The target is Fur-regulated basic protein A.

Target sequence: MTNDELITELGSEAVLNYERNTALFYLLMEKGIITQEEFDEKFKKIHEHFDEHLKGIFGDEIDSE

Starting minibinder sequence: MSLVEKVKTLIKELKEVKKYLESEIDEVGSAEARKLLYANVSILMNTMIRGARRLLKVAENPKANPDDEKAVRLGMRIIKKALKQ

Nothing here has been measured in an assay: all structures and effects on binding are a model's predictions.

The first mutant makes the substitutions V17A and K84I in the starting design. Binder Val17, in helix 1, rests against target Phe50, while Lys84, in helix 3, forms a salt bridge with target Asp51. The pair is favored by the calculation, and this mutant becomes the template, the best design so far and the basis for further substitutions. Ala17 still reaches the target's Phe50, and Ile84 meets target Phe50 and Leu54, with a backbone hydrogen bond to target His47. Trading a charge pair for nonpolar contact may help, although the contributions of the two substitutions cannot be separated.

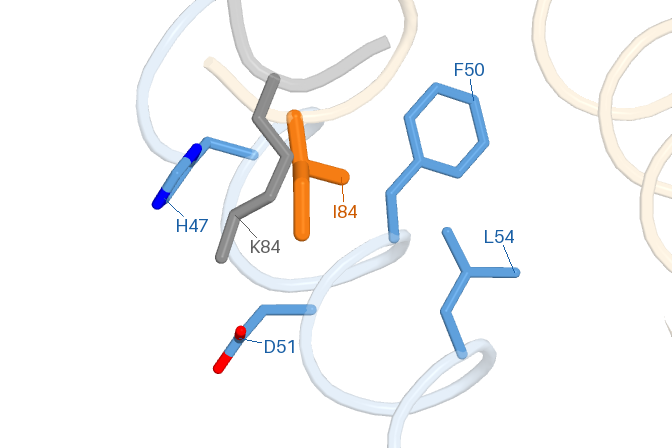
K84I is shown with the old side chain in gray, the new one in orange, and target His47, Phe50, Asp51 and Leu54 in blue. In every panel, a dashed line is a polar contact in that particular model; the text goes by what most predictions agree on, which may be fewer bonds.

The next mutant combines L3A and I79A. Binder Leu3 only grazes target Ile62, whereas Ile79, in helix 3, lies against target Leu10. The calculation strongly disfavors the combination, and the template stands. The model cannot place this binder reliably, so there are no new contacts to interpret. Shortening two large hydrophobic side chains could weaken the interface, the binder's own core, or both.

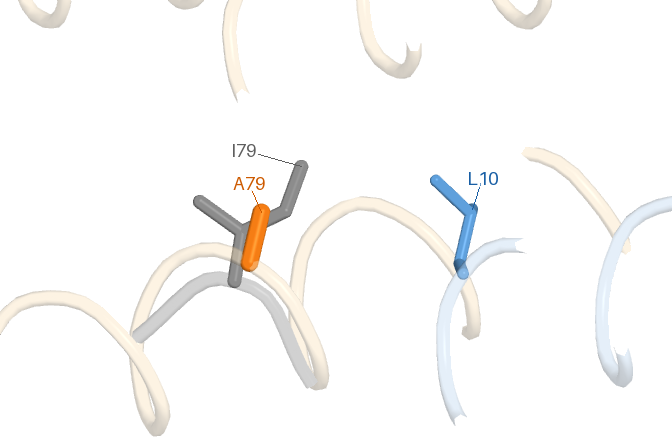
I79A is shown beside target Leu10.

L44D changes a single residue in helix 2, where binder Leu44 touches target Asn17. It is favored by the calculation and enters the template. Asp44 keeps that contact and adds a salt bridge to target Arg20 and a hydrogen bond to target Asn21. Nearby, binder Asn40 gains a hydrogen bond to the same arginine. The likely explanation is a better chemical match: leucine cannot hydrogen-bond through its side chain, whereas a carboxylate complements both the amides and the positive charge of this patch.

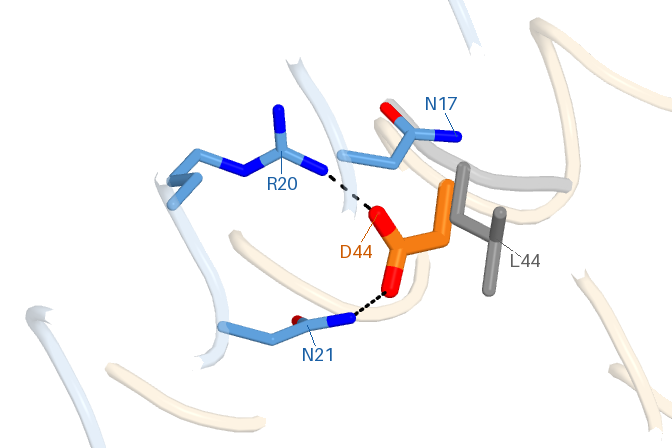
L44D is shown with target Asn17, Arg20 and Asn21.

L36Y and A71N alter two separate sites. Binder Leu36, in helix 2, contacts target Leu24, and Ala71, in helix 3, sits against target Asn3. This mutant is strongly disfavored by the calculation and is set aside. Tyr36 still meets the target's Leu24, and Asn71 reaches target Ile7 as well as Asn3, so these contacts do not explain the size of the effect. Larger, more polar side chains may be hard to accommodate at one or both sites.

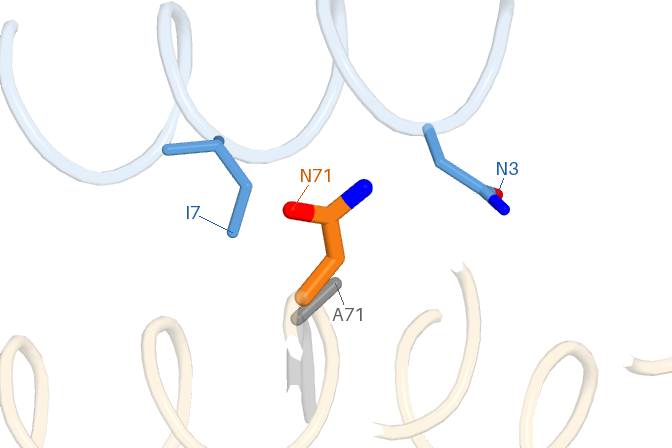
A71N is shown with target Asn3 and Ile7.

Next come N40Q and K80V. Binder Asn40 hydrogen-bonds to target Arg20 and Asn21 and touches Leu24; binder Lys80 lies along target Phe58 and pairs with Asp63. The calculation has no clear preference, so the template is retained. Gln40 engages the same target residues, now bonding to the backbone of Arg20. Val80 gives up the salt bridge but contacts target Phe58 and Ile62. Each exchange may be roughly even, or a gain at one position may cancel a loss at the other.

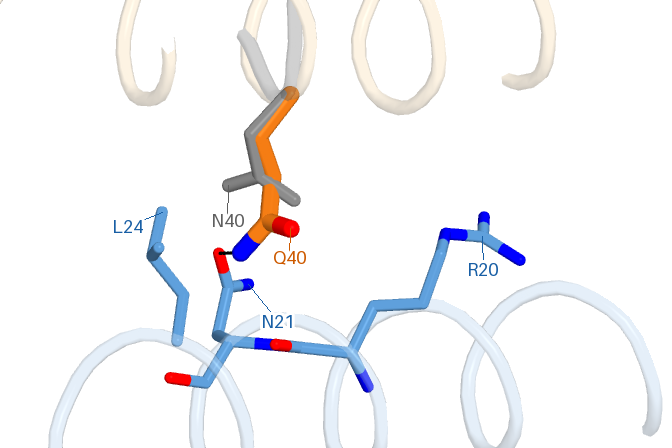
N40Q is shown with target Arg20, Asn21 and Leu24.

In the template, binder Leu83 sits near the end of helix 3, against target Phe50 and Leu54. Its substitution L83A is disfavored by the calculation and is not kept. Ala83 makes only glancing contact with the target's Phe50 and no longer reaches Leu54. Because this is the sole substitution, the loss can be assigned to position 83, where leucine's bulk probably serves to cover the hydrophobic patch.

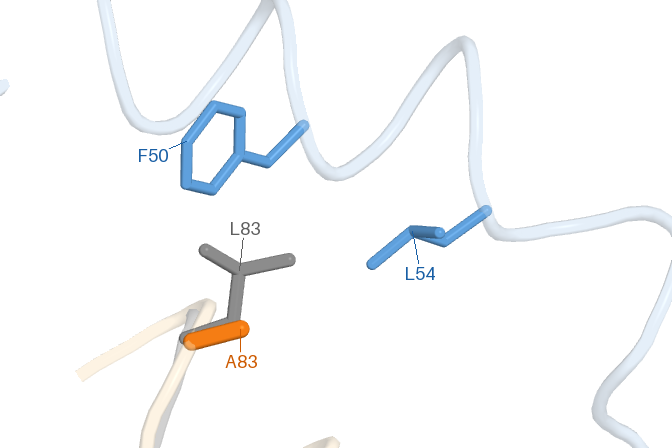
L83A is shown with target Phe50 and Leu54.

G51E adds a side chain in helix 2, where binder Gly51 has marginal contact with target Leu10. The calculation disfavors it, leaving the template unchanged. Glu51 does lie against that leucine, but its charge comes close to target Glu9, and binder Leu55 loses its own contact with target Leu10. Repulsion between carboxylates, perhaps with crowding, seems to outweigh the added contact.

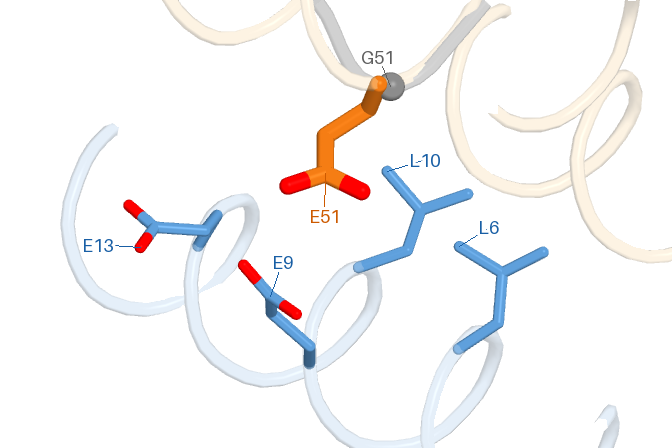
G51E is shown with target Leu6, Glu9, Leu10 and Glu13.

Another mutant pairs L37Q with R77Y. Binder Leu37 contacts target Leu28, while binder Arg77 hydrogen-bonds to the backbone of target Ile62 and lies against Ile62, Asp63 and Glu65. Strongly disfavored by the calculation, the pair is dropped. Gln37 scarcely reaches target Leu24 and Leu28, Tyr77 retains only nonpolar contact with target Ile62, and binder Lys80 loses its salt bridge. Either substitution could be costly, since one puts an amide beside leucines and the other removes a positive charge near the target's acidic tail.

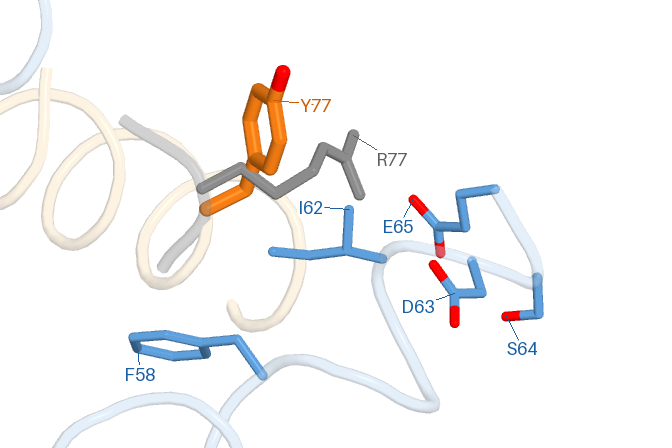
R77Y is shown with target Phe58, Ile62, Asp63, Ser64 and Glu65.

E13R and L37H replace binder Glu13, which touches target Leu54, and binder Leu37, the neighbor of target Leu28. The calculation strongly disfavors this mutant, and neither substitution is kept. No dependable arrangement of the complex emerges, so contacts cannot supply a cause. The charge reversal in helix 1 and the loss of an aliphatic side chain in helix 2 are both candidates.

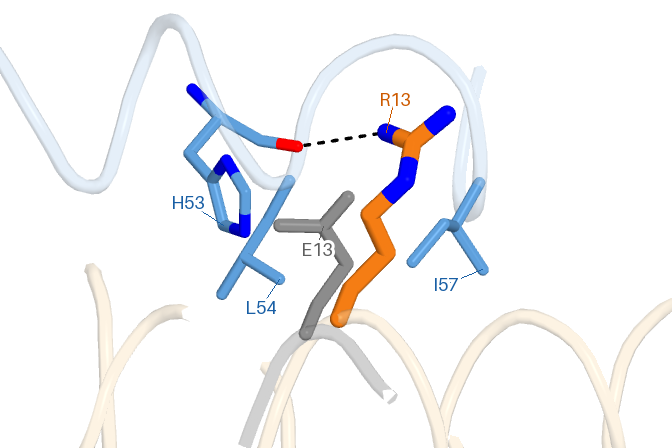
E13R is shown with target His53, Leu54 and Ile57.

D68L acts early in helix 3, where binder Asp68 forms a hydrogen bond with target Asn3. The substitution is disfavored by the calculation, and aspartate stays in the template. Leu68 only brushes the asparagine and has no polar side-chain group to offer its amide. The missing hydrogen bond is the simplest explanation, although contacts also shift elsewhere, including the loss of one between binder Ile79 and target Leu10.

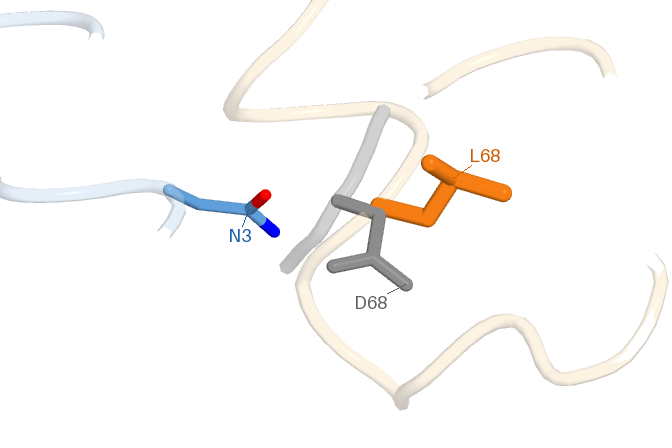
D68L is shown beside target Asn3.

A82Q and I84T lie together at the far end of helix 3. Binder Ala82 just reaches target Ala14; binder Ile84 contacts target His47, Phe50 and Leu54 and has a backbone hydrogen bond to the histidine. The calculation favors this mutant, which becomes the template. Gln82 settles against target Ala14 and hydrogen-bonds to Asn17, while Thr84 preserves the backbone bond and the contact with target Phe50. Glutamine's longer reach and polar tip plausibly supply the gain, but neither substitution is tested alone.

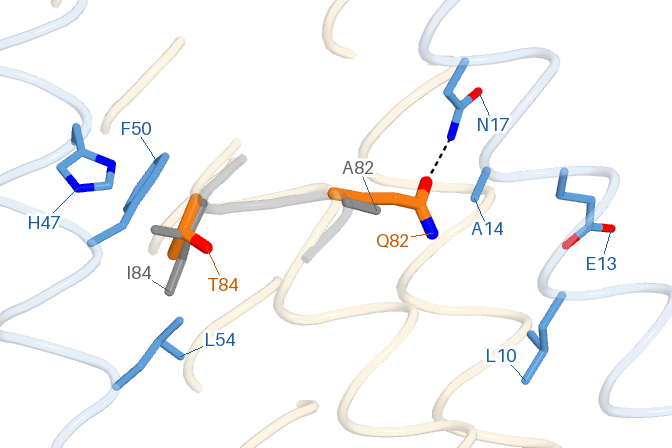
A82Q and I84T are shown with target residues including Ala14, Asn17, His47, Phe50 and Leu54.

M1R and R77V are applied to this template, in which binder Met1 skims target Gly56 and binder Arg77 has only light contact with target Phe58, Glu61 and Asp63. The result is strongly disfavored by the calculation and is discarded. Arg1 finds no consistent partner on the target, and Val77 touches target Ile62. These contacts hardly account for so large a loss. Arginine at 77 may provide longer-range attraction to the acidic tail, and valine is a poorer helix former, but an effect from position 1 cannot be excluded.

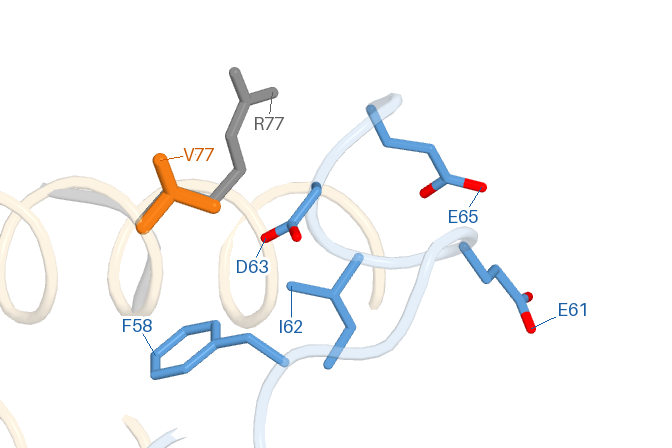
R77V is shown with target Phe58, Glu61, Ile62, Asp63 and Glu65.

L10F and L37R exchange two binder leucines, Leu10 beside target Ile57 and Leu37 beside target Leu28. The calculation disfavors the exchange, so both leucines remain. Phe10 contacts target Phe58 instead, and Arg37 still reaches target Leu28. Salt bridges disappear between binder Glu27 and target Lys42, and between binder Glu32 and target Lys31. Glutamine, histidine and arginine at 37 all occur in disfavored mutants, suggesting a preference for a nonpolar residue, though each comes with a second substitution.

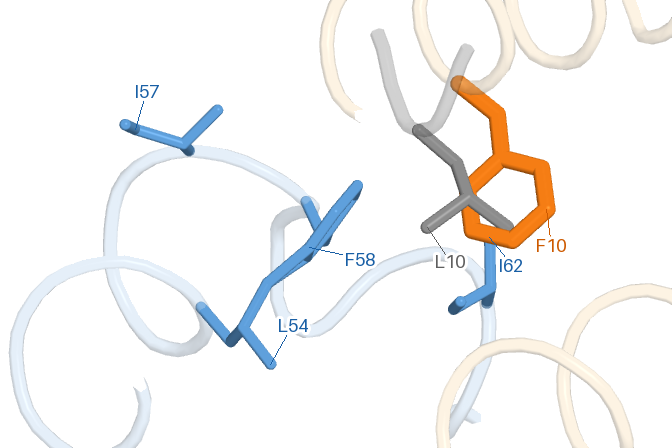
L10F is shown with target Leu54, Ile57, Phe58 and Ile62.

Y20I and L21F change neighbors in helix 1. Binder Tyr20 spans target Ile46, His49 and Phe50, and binder Leu21 shares the Ile46 and Phe50 contacts. This pair is disfavored by the calculation and is not carried forward. Phe21 keeps the leucine's partners, but Ile20 reaches only target His49. The shorter, branched side chain probably cannot cover the surface that the tyrosine ring does, although added bulk at 21 might also contribute.

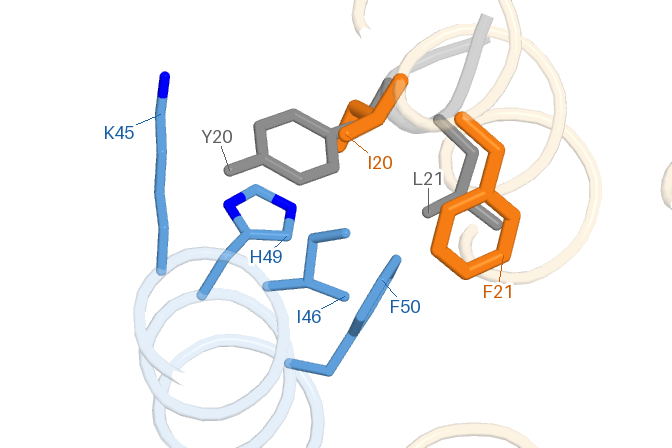
Y20I and L21F are shown with target Lys45, Ile46, His49 and Phe50.

L74A and K80L both fall in helix 3. Binder Leu74 touches target Ile7, and binder Lys80 contacts target Phe58 while forming a salt bridge with Asp63. The mutant is favored by the calculation and takes over as the template. Ala74 largely withdraws from target Ile7, but Leu80 nestles among target Leu54, Phe58 and Ile62. Covering this hydrophobic cluster may more than repay the lost salt bridge. Valine at 80 does not reach the target's Leu54, which could explain its mutant's neutral result, although the templates and accompanying substitutions differ.

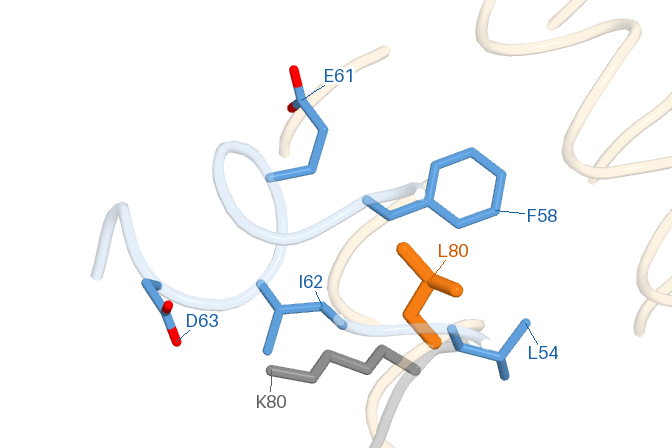
K80L is shown with target Leu54, Phe58, Glu61, Ile62 and Asp63.

Y20Q and I78L replace binder Tyr20, which covers target Ile46, His49 and Phe50, and binder Ile78, which meets target Leu10. The calculation disfavors them, and the template holds. Leu78 keeps the same partner, whereas Gln20 offers only a hydrogen bond to target His49. Binder Glu24 also loses contacts with target Lys42 and Lys45. Together with the Y20I mutant, this suggests that the ring's broad coverage is worth more than a contact with the histidine alone.

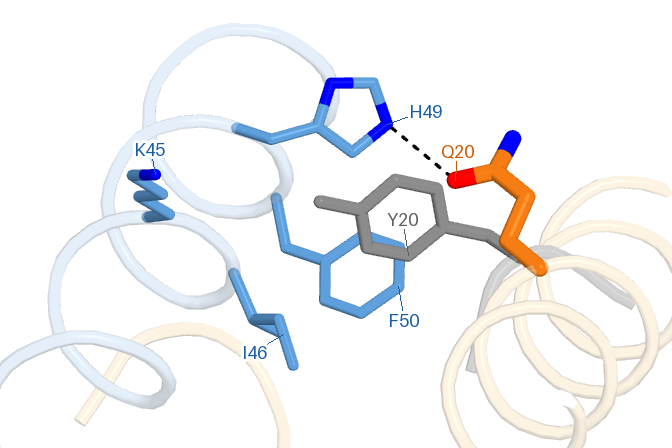
Y20Q is shown with target Lys45, Ile46, His49 and Phe50.

The best design overall is the template established by L74A and K80L. Relative to the start it carries V17A, L44D, L74A, K80L, A82Q and K84T. It is strongly favored over the start by the calculation, and its interface is predicted with confidence.

Final sequence: MSLVEKVKTLIKELKEAKKYLESEIDEVGSAEARKLLYANVSIDMNTMIRGARRLLKVAENPKANPDDEKAVRAGMRIILKQLTQ

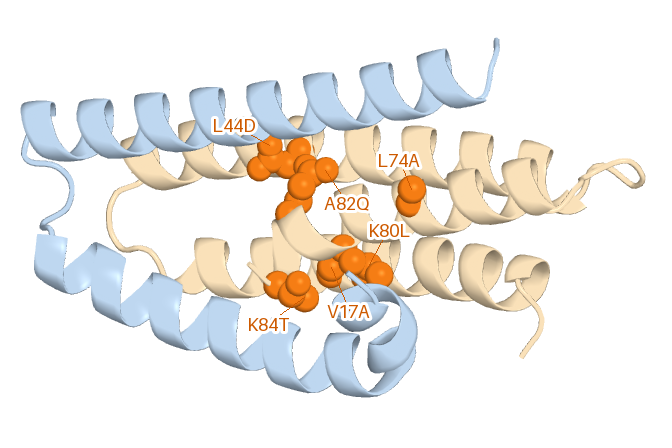
The final complex is shown with the target in pale blue, the binder in pale orange, and side chains that differ from the start as orange spheres.

Against this target, the predictions favor nonpolar coverage of the surface formed by its Ile46, Phe50, Leu54, Phe58 and Ile62. The binder supplies this with leucines at 21, 80 and 83 and an aromatic ring at 20, while alanine suffices at 17 and threonine at 84. The target's Asn17, Arg20 and Asn21 call instead for polar partners, namely a carboxylate at binder position 44 and amides at 40 and 82. Single substitutions give the clearest support to binder Asp44, Asp68 and Leu83, and to glycine over glutamate at 51. The case for binder Tyr20, Leu37, Arg77, Leu80 and Gln82 rests on paired substitutions and is less certain. The predictions argue against trimming the large side chains at 20 and 83, placing polar groups beside target Leu28, bringing a negative charge near target Glu9, or giving up the hydrogen bond to target Asn3.